Designing a minibinder for the chaperone SycD/LcrH

One arginine on the target offers the starting binder a salt bridge, hydrogen bonds and a surface to pack against. That target is SycD/LcrH, a type III secretion chaperone from Protochlamydia, and the binder is a helical protein of 92 residues. None of these designs was made or assayed; structures and outcomes alike are computed.

Target sequence: MKLKMEILFMKTHRHVDLEKLEEIKRICFLHLLEDGLLSKSSFDLDPEKMTKLYSRAYQLYTAGKFQNAQAIFSLLALVEYNEFNFIYGWASCCLMLKEYEKAAEGYIRCGMLDLKNPLPYFYAADCYLNKQERVSACIALQIVIRRAQLNSQYSEIQKRAEMTLETLMPSQQKTKQPRHHDY

Starting binder: MSAREVLNKVVDLTEEKNQFAQDSKKEALKMVKDIIRRYKELKEEGASEEELEKNKKKGIEALFKHFDDYKKRMEEILDKRDEAVEELSELM

Structure prediction before any mutation:
């Protein structure tokens, strides 16, 4: 029981929220210490070069070369730490490589970056289900539903999340049937 | 409370901390921009190095207070959320 509760608390990703504060502090102090020298990114890559790298990673992803795509998205996310598309691409590579813990963390970070987008939490729920983490999946699915209902382009995602959540947490408890006869 | 009511409470707290984190980041970055802008204005006005340093130190102290307030408030939200998650787990 105690070990299961500790694992559950780790699975709520509380450390991600607290580490975010330290990242914000670091960014703020780097800007101040440099007195405008780092008001620009310290990785001063040409925006067109960044776009080309992203397109290449996307092509590798669609070609099923997930390890190669993952490496490029990692590099892009290092350069532009809070860029949704780079983290989302990285997490999607992790998911396809069945690295469900990493994928979930990446999708949660994306869900924190774009508060109106239900898709990161939809895929986080997929990760949690693959890890048989039912409570975390229900939480993610409910967030999907709330975000998706605000924009009709996500109506199919909303329907799927509602169906899955109902399966995991029926709104009305069905009466349990007697056990079957063993043959 | 029902499992669905507790689930909604967890989600309410999760979205609250997400919004708070985003708002607090925006405020911190605005404070940094104001520090840099005021420093440049004072330098252009011919302020002494002592005046420049005093102004910068004051802005940084305000930023530290912002981060302390953020940490305290975030921990309060997370404590409530984690308690609700534990309750949800017991009901499921």
């Amino acid at each position: 029981m105690k070990l299961k509760m500790e694992i559950l608390f780790m699975k709520t990703h509380r450390h991600v929220d607290l580490e975010k504060l330290e990242e914000i502090k670091r960014i703020c102090f780097l800007h101040l210490l440099e007195d405008g020298l780092l008001s620009k990114s310290s990785f001063d890559l040409d925006p067109e070069k960044m776009t080309k790298l992203y397109s290449r990673a996307y092509q590798l992803y669609t070609a099923g070369k997930f390890q190669n795509a993952q490496a490029i998205f990692s590099l892009l996310a290092l350069v532009e730490y809070n860029e949704f598309n780079f983290i989302y691409g990285w997490a999607s590579c992790c998911l396809m490589l069945k690295e469900y813990e990493k994928a979930a963390e990446g999708y949660i970070r994306c869900g924190m970056l774009d508060l109106k987008n239900p898709l990161p939490y939809f895929y986080a729920a997929d990760c949690y289900l693959n890890k048989q983490e039912r409570v975390s999946a229900c939480i993610a699915l409910q967030i999907v539903i709330r975000r998706a209902q605000l924009n009709s382009q996500y109506s199919e995602i909303q329907k799927r999340a509602e169906m899955t959540l109902e399966t995991l947490m029926p709104s009305q408890q069905k009466t349990k049937q007697p056990r079957h006869h063993d043959y | 409370m029902s499992a669905r009511e507790v689930l909604n409470k967890v989600v309410d707290l999760t979205e609250e901390k997400n919004q708070f984190a985003q708002d607090s980041k925006k405020e911190a970055l605005k404070m940094v921009k104001d520090i840099i802008r005021r420093y440049k204005e004072l330098k252009e006005e011919g302020a002494s190095e002592e005046e420049l340093e005093k102004n910068k130190k004051k802005g940084i102290e305000a930023l530290f207070k912002h981060f302390d307030d953020y940490k305290k408030r975030m921990e309060e939200i997370l404590d409530k959320r984690d308690e609700a998650v534990e309750e949800l787990s017991e009901l499921m």

Each trial mutates the current lead, the best binder so far, beginning with this sequence.

Problem 1. Would the E15R, K17R variant be expected to bind less well than the current lead?

Solution. Yes, far weaker binding is predicted. Binder E15 and K17 form salt bridges with target R147 and D17, respectively, whereas the variant has no reliable placement. Arginine at 15 plausibly repels R147, though the mutations are not tested separately.

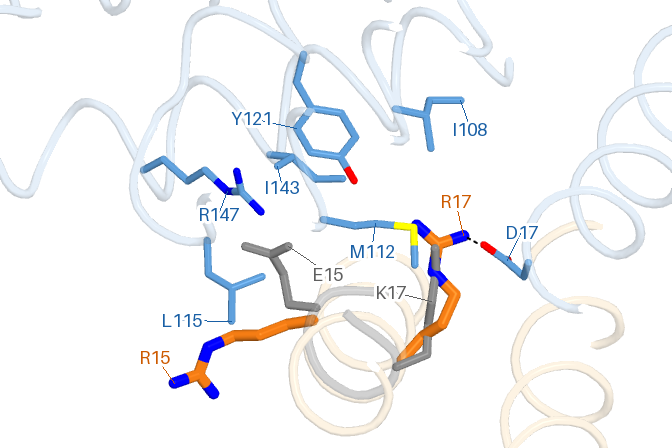
E15R and K17R near target D17 and R147, with old side chains gray, new ones orange and target residues blue. In every panel, a dashed line is a polar contact in that particular model; some don't hold up in repeat predictions, and the text doesn't count them.

Problem 2. Is tighter or looser binding predicted after D82E and E86I?

Solution. Neither, really. The longer acid at binder position 82 keeps the salt bridge with target R14, and position 86 makes no lasting contact as either residue. The lead is unchanged.

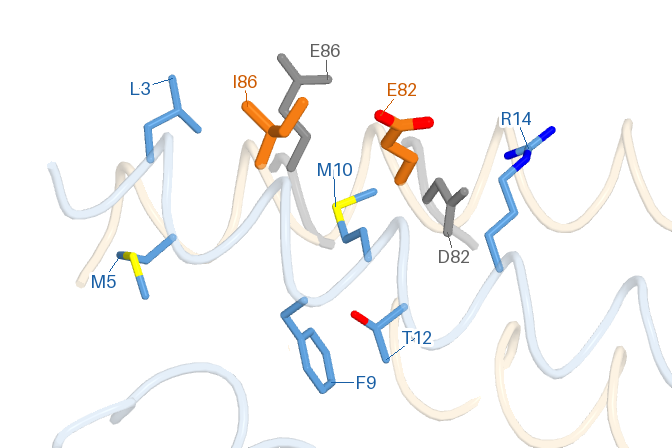
D82E and E86I with target M10, T12 and R14.

Problem 3. Do E15M and I36V weaken or strengthen the modelled association?

Solution. They do neither, and are not kept. Binder position 15 trades its salt bridge with target R147 for packing against target R146, while position 36 moves from target L32 to D35. The bridge appears replaceable.

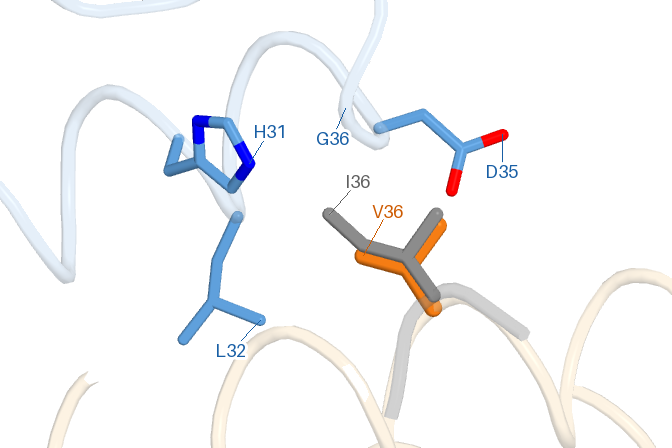
I36V with target H31, L32, D35 and G36.

Problem 4. In your opinion, do L7V and L29M push predicted affinity up or down?

Solution. Down, sharply. Binder L7 nestles among target C138, I139, Q142, L165 and M169, while binder L29 only grazes target C28. The variant finds no dependable pose, perhaps because valine is too short for that largely nonpolar pocket.

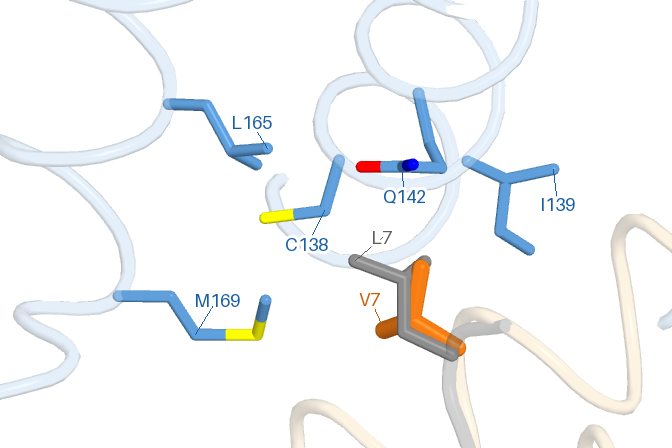
L7V with target C138, I139, Q142, L165 and M169.

Problem 5. Do T14I and E86K do anything to predicted binding?

Solution. Not really, so the lead stays. Isoleucine at binder position 14, branched like threonine, still rests on target I143. The charge reversal at 86 has no regular partner on the target.

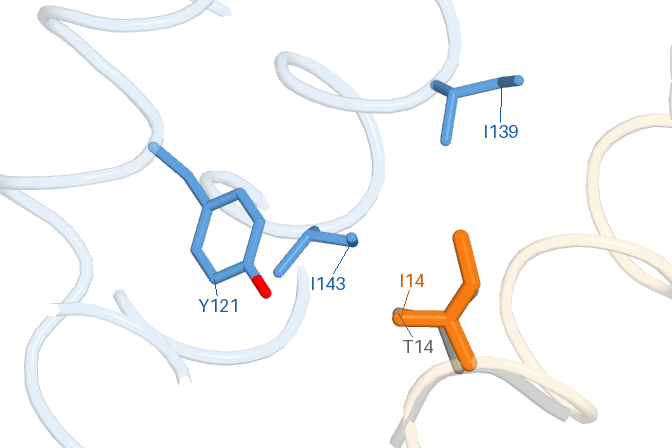
T14I with target Y121, I139 and I143.

Problem 6. What is expected to happen to binding with R4F and V11Y?

Solution. It likely falls a long way. Binder R4 pairs with target E166 and lies against L165 and M169; binder V11 fits against target Q142, I143 and R146. The variant cannot be placed with certainty, and tyrosine may be too bulky at 11.

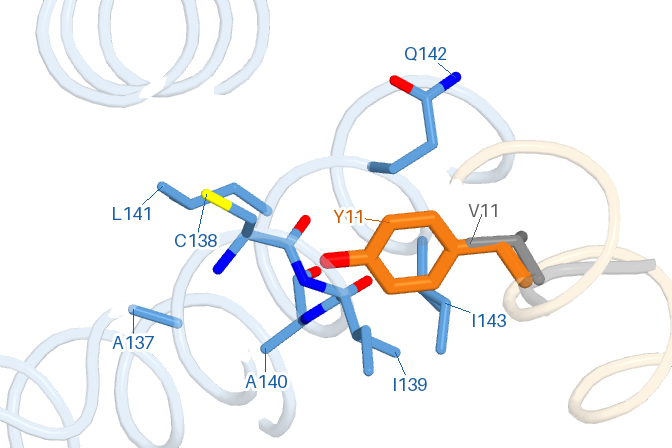
V11Y, overlaid on the earlier design's pose, with target I139, Q142 and I143.

Problem 7. Would weaker binding be expected from R4V and D79E?

Solution. No, comparable binding is predicted, and the lead stands. Binder V4 loses the bridge to target E166 and only brushes M169. Binder E79 scarcely reaches target R14, the former salt-bridge partner, and binder L78 leaves target L18. This tolerance at position 4 casts more suspicion on V11Y in the previous trial.

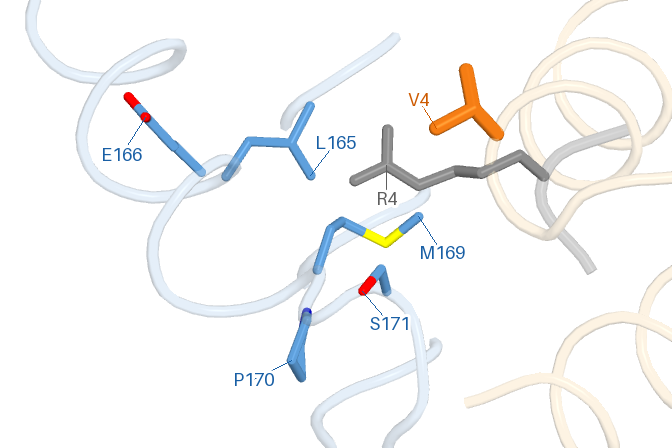
R4V with target L165, E166 and M169.

Problem 8. Tighter or looser modelled binding after K25E and K71Y?

Solution. Looser. Binder position 25 turns a like-charge encounter with target K20 into a salt bridge and stays against target I24. Position 71 still touches target L21, and binder E75 gains a bridge to target R14. These contacts do not explain the decline.

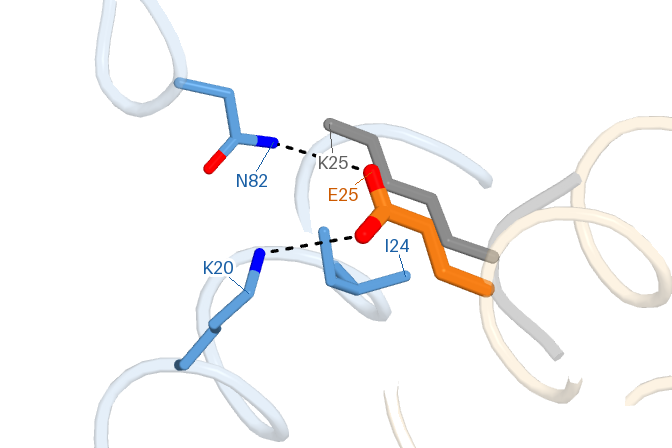
Binder K25E with target K20, I24 and N82.

Problem 9. Do F67L and L78A weaken or strengthen the predicted association?

Solution. They strengthen it, and the variant becomes the current lead. On the binder's second helix, F67 gives up target L21, I24, K25 and C28, and L78 gives up target R14, D17 and L18. Neither replacement holds a lasting contact. The binder shifts, parting its K17 from target D17 and its K25 from target K20. Lost packing alone cannot explain a gain, but smaller side chains may allow a better overall seating.

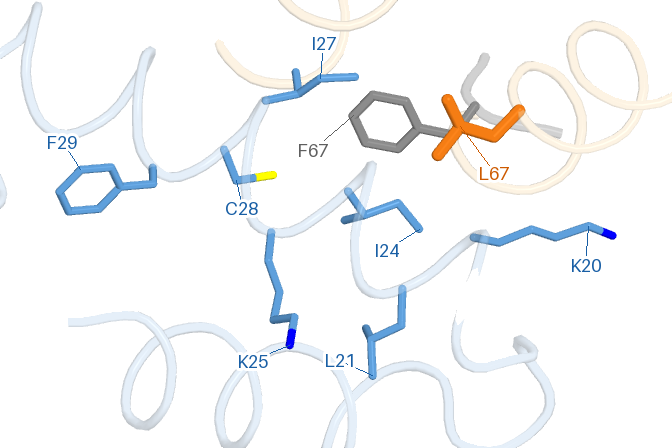
F67L with target L21, I24, K25 and C28.

Problem 10. Would you say V11A and I36L move computed affinity up or down?

Solution. Neither direction, it seems, and the pair is dropped. As the pose shifts, binder A11 keeps target Q142 and R146 but loses I143, and position 36 loses a faint touch on target L37. A small residue seems sufficient at 11.

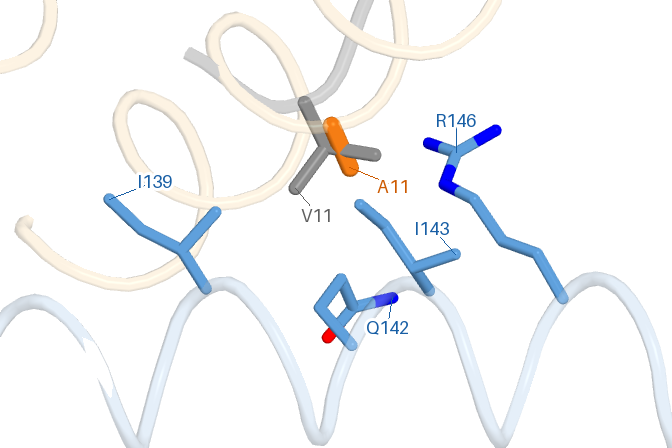
V11A with target Q142, I143 and R146.

Problem 11. Do L7Y and V85L affect predicted binding at all?

Solution. Yes, they weaken it greatly. Binder L7 occupies the pocket around target C138, and binder V85 skims target V135 and I139. No convincing complex emerges with the larger residues; tyrosine may overfill the pocket, though V85L could contribute.

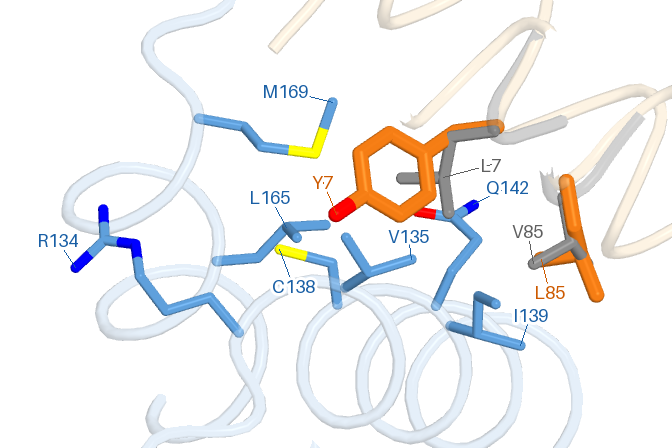
L7Y and V85L, overlaid on the earlier design's pose, with target V135, C138, I139 and M169.

Problem 12. What happens to modelled binding with L7T and V11A?

Solution. It likely drops steeply. The lead's packing around target I139 and Q142 gives way to an uncertain pose. Since V11A is tolerated in trial 10, the small, polar threonine at 7 is the likelier cause.

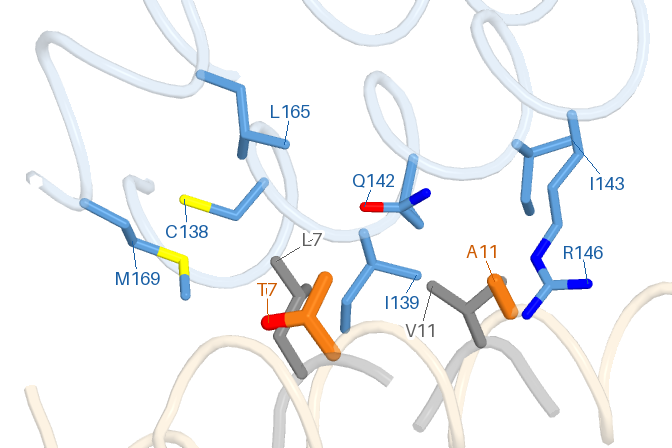
L7T and V11A with target C138, Q142, R146 and L165.

Problem 13. Is the L7T, S89D variant predicted to bind less well than the current lead?

Solution. Yes, much weaker binding is expected. Of the pocket residues, binder T7 retains only target Q142. In the shifted pose, binder R4 loses target L165 and its hydrogen bond to the M169 backbone. Binder D89 settles on target V135, and binder A3 and M92 reach target P170, apparently without making up for the vacated pocket.

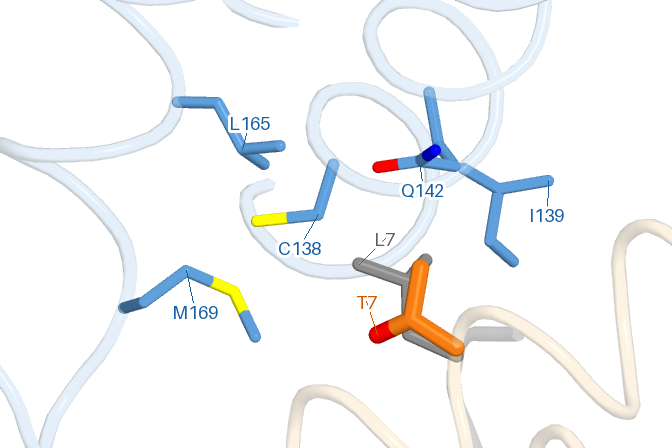
L7T with target C138, I139, Q142, L165 and M169.

Problem 14. Tighter or looser predicted binding after N8S and T14L?

Solution. Far looser. Binder N8 hydrogen-bonds to target Q142 and R146, and binder T14 rests on target I143; the variant has no trustworthy pose. Serine may be too short for those bonds, or leucine may fit poorly where isoleucine is tolerated.

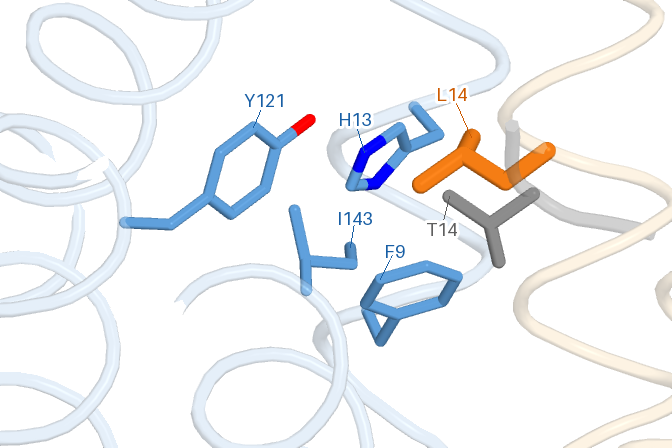
T14L with target Y121 and I143.

Problem 15. Do L7T and K65Q weaken or strengthen the computed association?

Solution. They weaken it severely. Binder T7 again holds only target Q142. The binder moves, its A3 meeting target M169 and its N8 losing a backbone hydrogen bond to target R146. Position 65 has no stable contact before or after, which points to L7T.

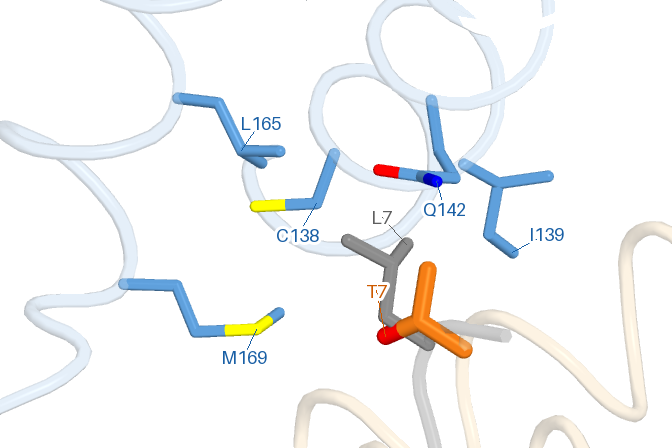
L7T among target C138, I139, Q142, L165 and M169.

Problem 16. In your view, do L7V and E15Q push predicted affinity up or down?

Solution. Down, by a wide margin. The mutations alter binder L7 in the pocket and binder E15 opposite target R147, leaving no well-defined pose. Because trial 3 loses that salt bridge at no evident cost, valine is the stronger suspect.

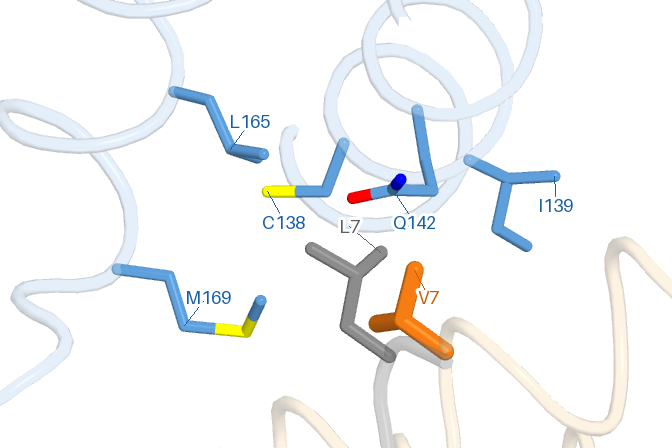
L7V among target C138, I139, Q142, L165 and M169.

Problem 17. Do V11A and K25E do anything to predicted binding?

Solution. Yes, they strengthen it, and both are carried forward. Binder K25 only grazes target N82, but in a shifted pose E25 forms salt bridges with target K25 and R109. Binder A11 keeps target Q142 and R146, binder A21 and Q22 gain contacts with target M112, and binder A28 meets target F29. The new charge pairing is a plausible cause, though it is not isolated. K25E fares differently in trial 8, where both the pose and the accompanying mutation differ.

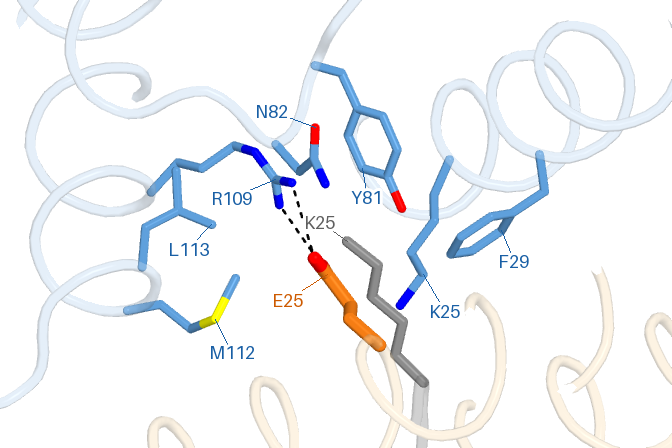
Binder K25E with target K25, F29, N82, R109 and M112.

The best design overall carries V11A, K25E, F67L and L78A, and is predicted to bind far better than the start.

Final binder: MSAREVLNKVADLTEEKNQFAQDSEKEALKMVKDIIRRYKELKEEGASEEELEKNKKKGIEALFKHLDDYKKRMEEIADKRDEAVEELSELM

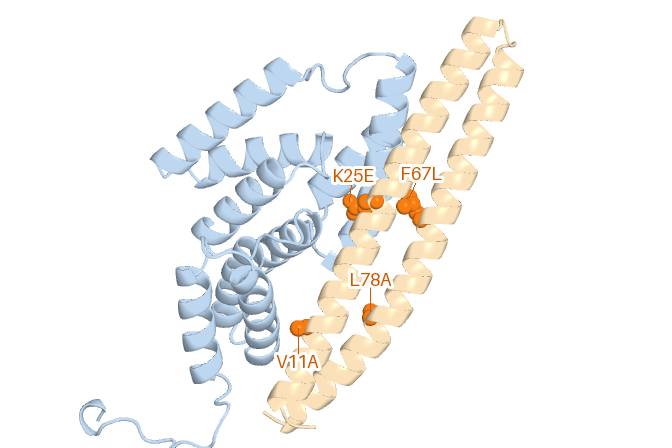
The final complex, target pale blue and binder pale orange, with side chains that differ from the start as orange spheres.

The predictions favor leucine at binder position 7, in the pocket of target C138, I139, Q142, L165 and M169. Every variant with valine, threonine or tyrosine there fares far worse, although each carries another mutation. Nearby, they favor keeping binder N8 and D12 against target R146, a small residue at 11, and threonine or isoleucine at 14. Binder L88 and M92 add nonpolar packing around target V135.

Farther along, the favored design has an acid at 25 facing target K25 and R109, together with the smaller residues at 67 and 78. In its modelled pose, binder V32, I36, I60, F64 and L67 cover the target's nonpolar stretch of F29, L30, L33 and L37, and binder D68 pairs with target R26. Binder positions 4, 36, 79, 82 and 86 tolerate some change. The predictions argue against replacing binder L7 and, less firmly, against a bulky ring at 11, a positive charge at 15, or N8S combined with T14L.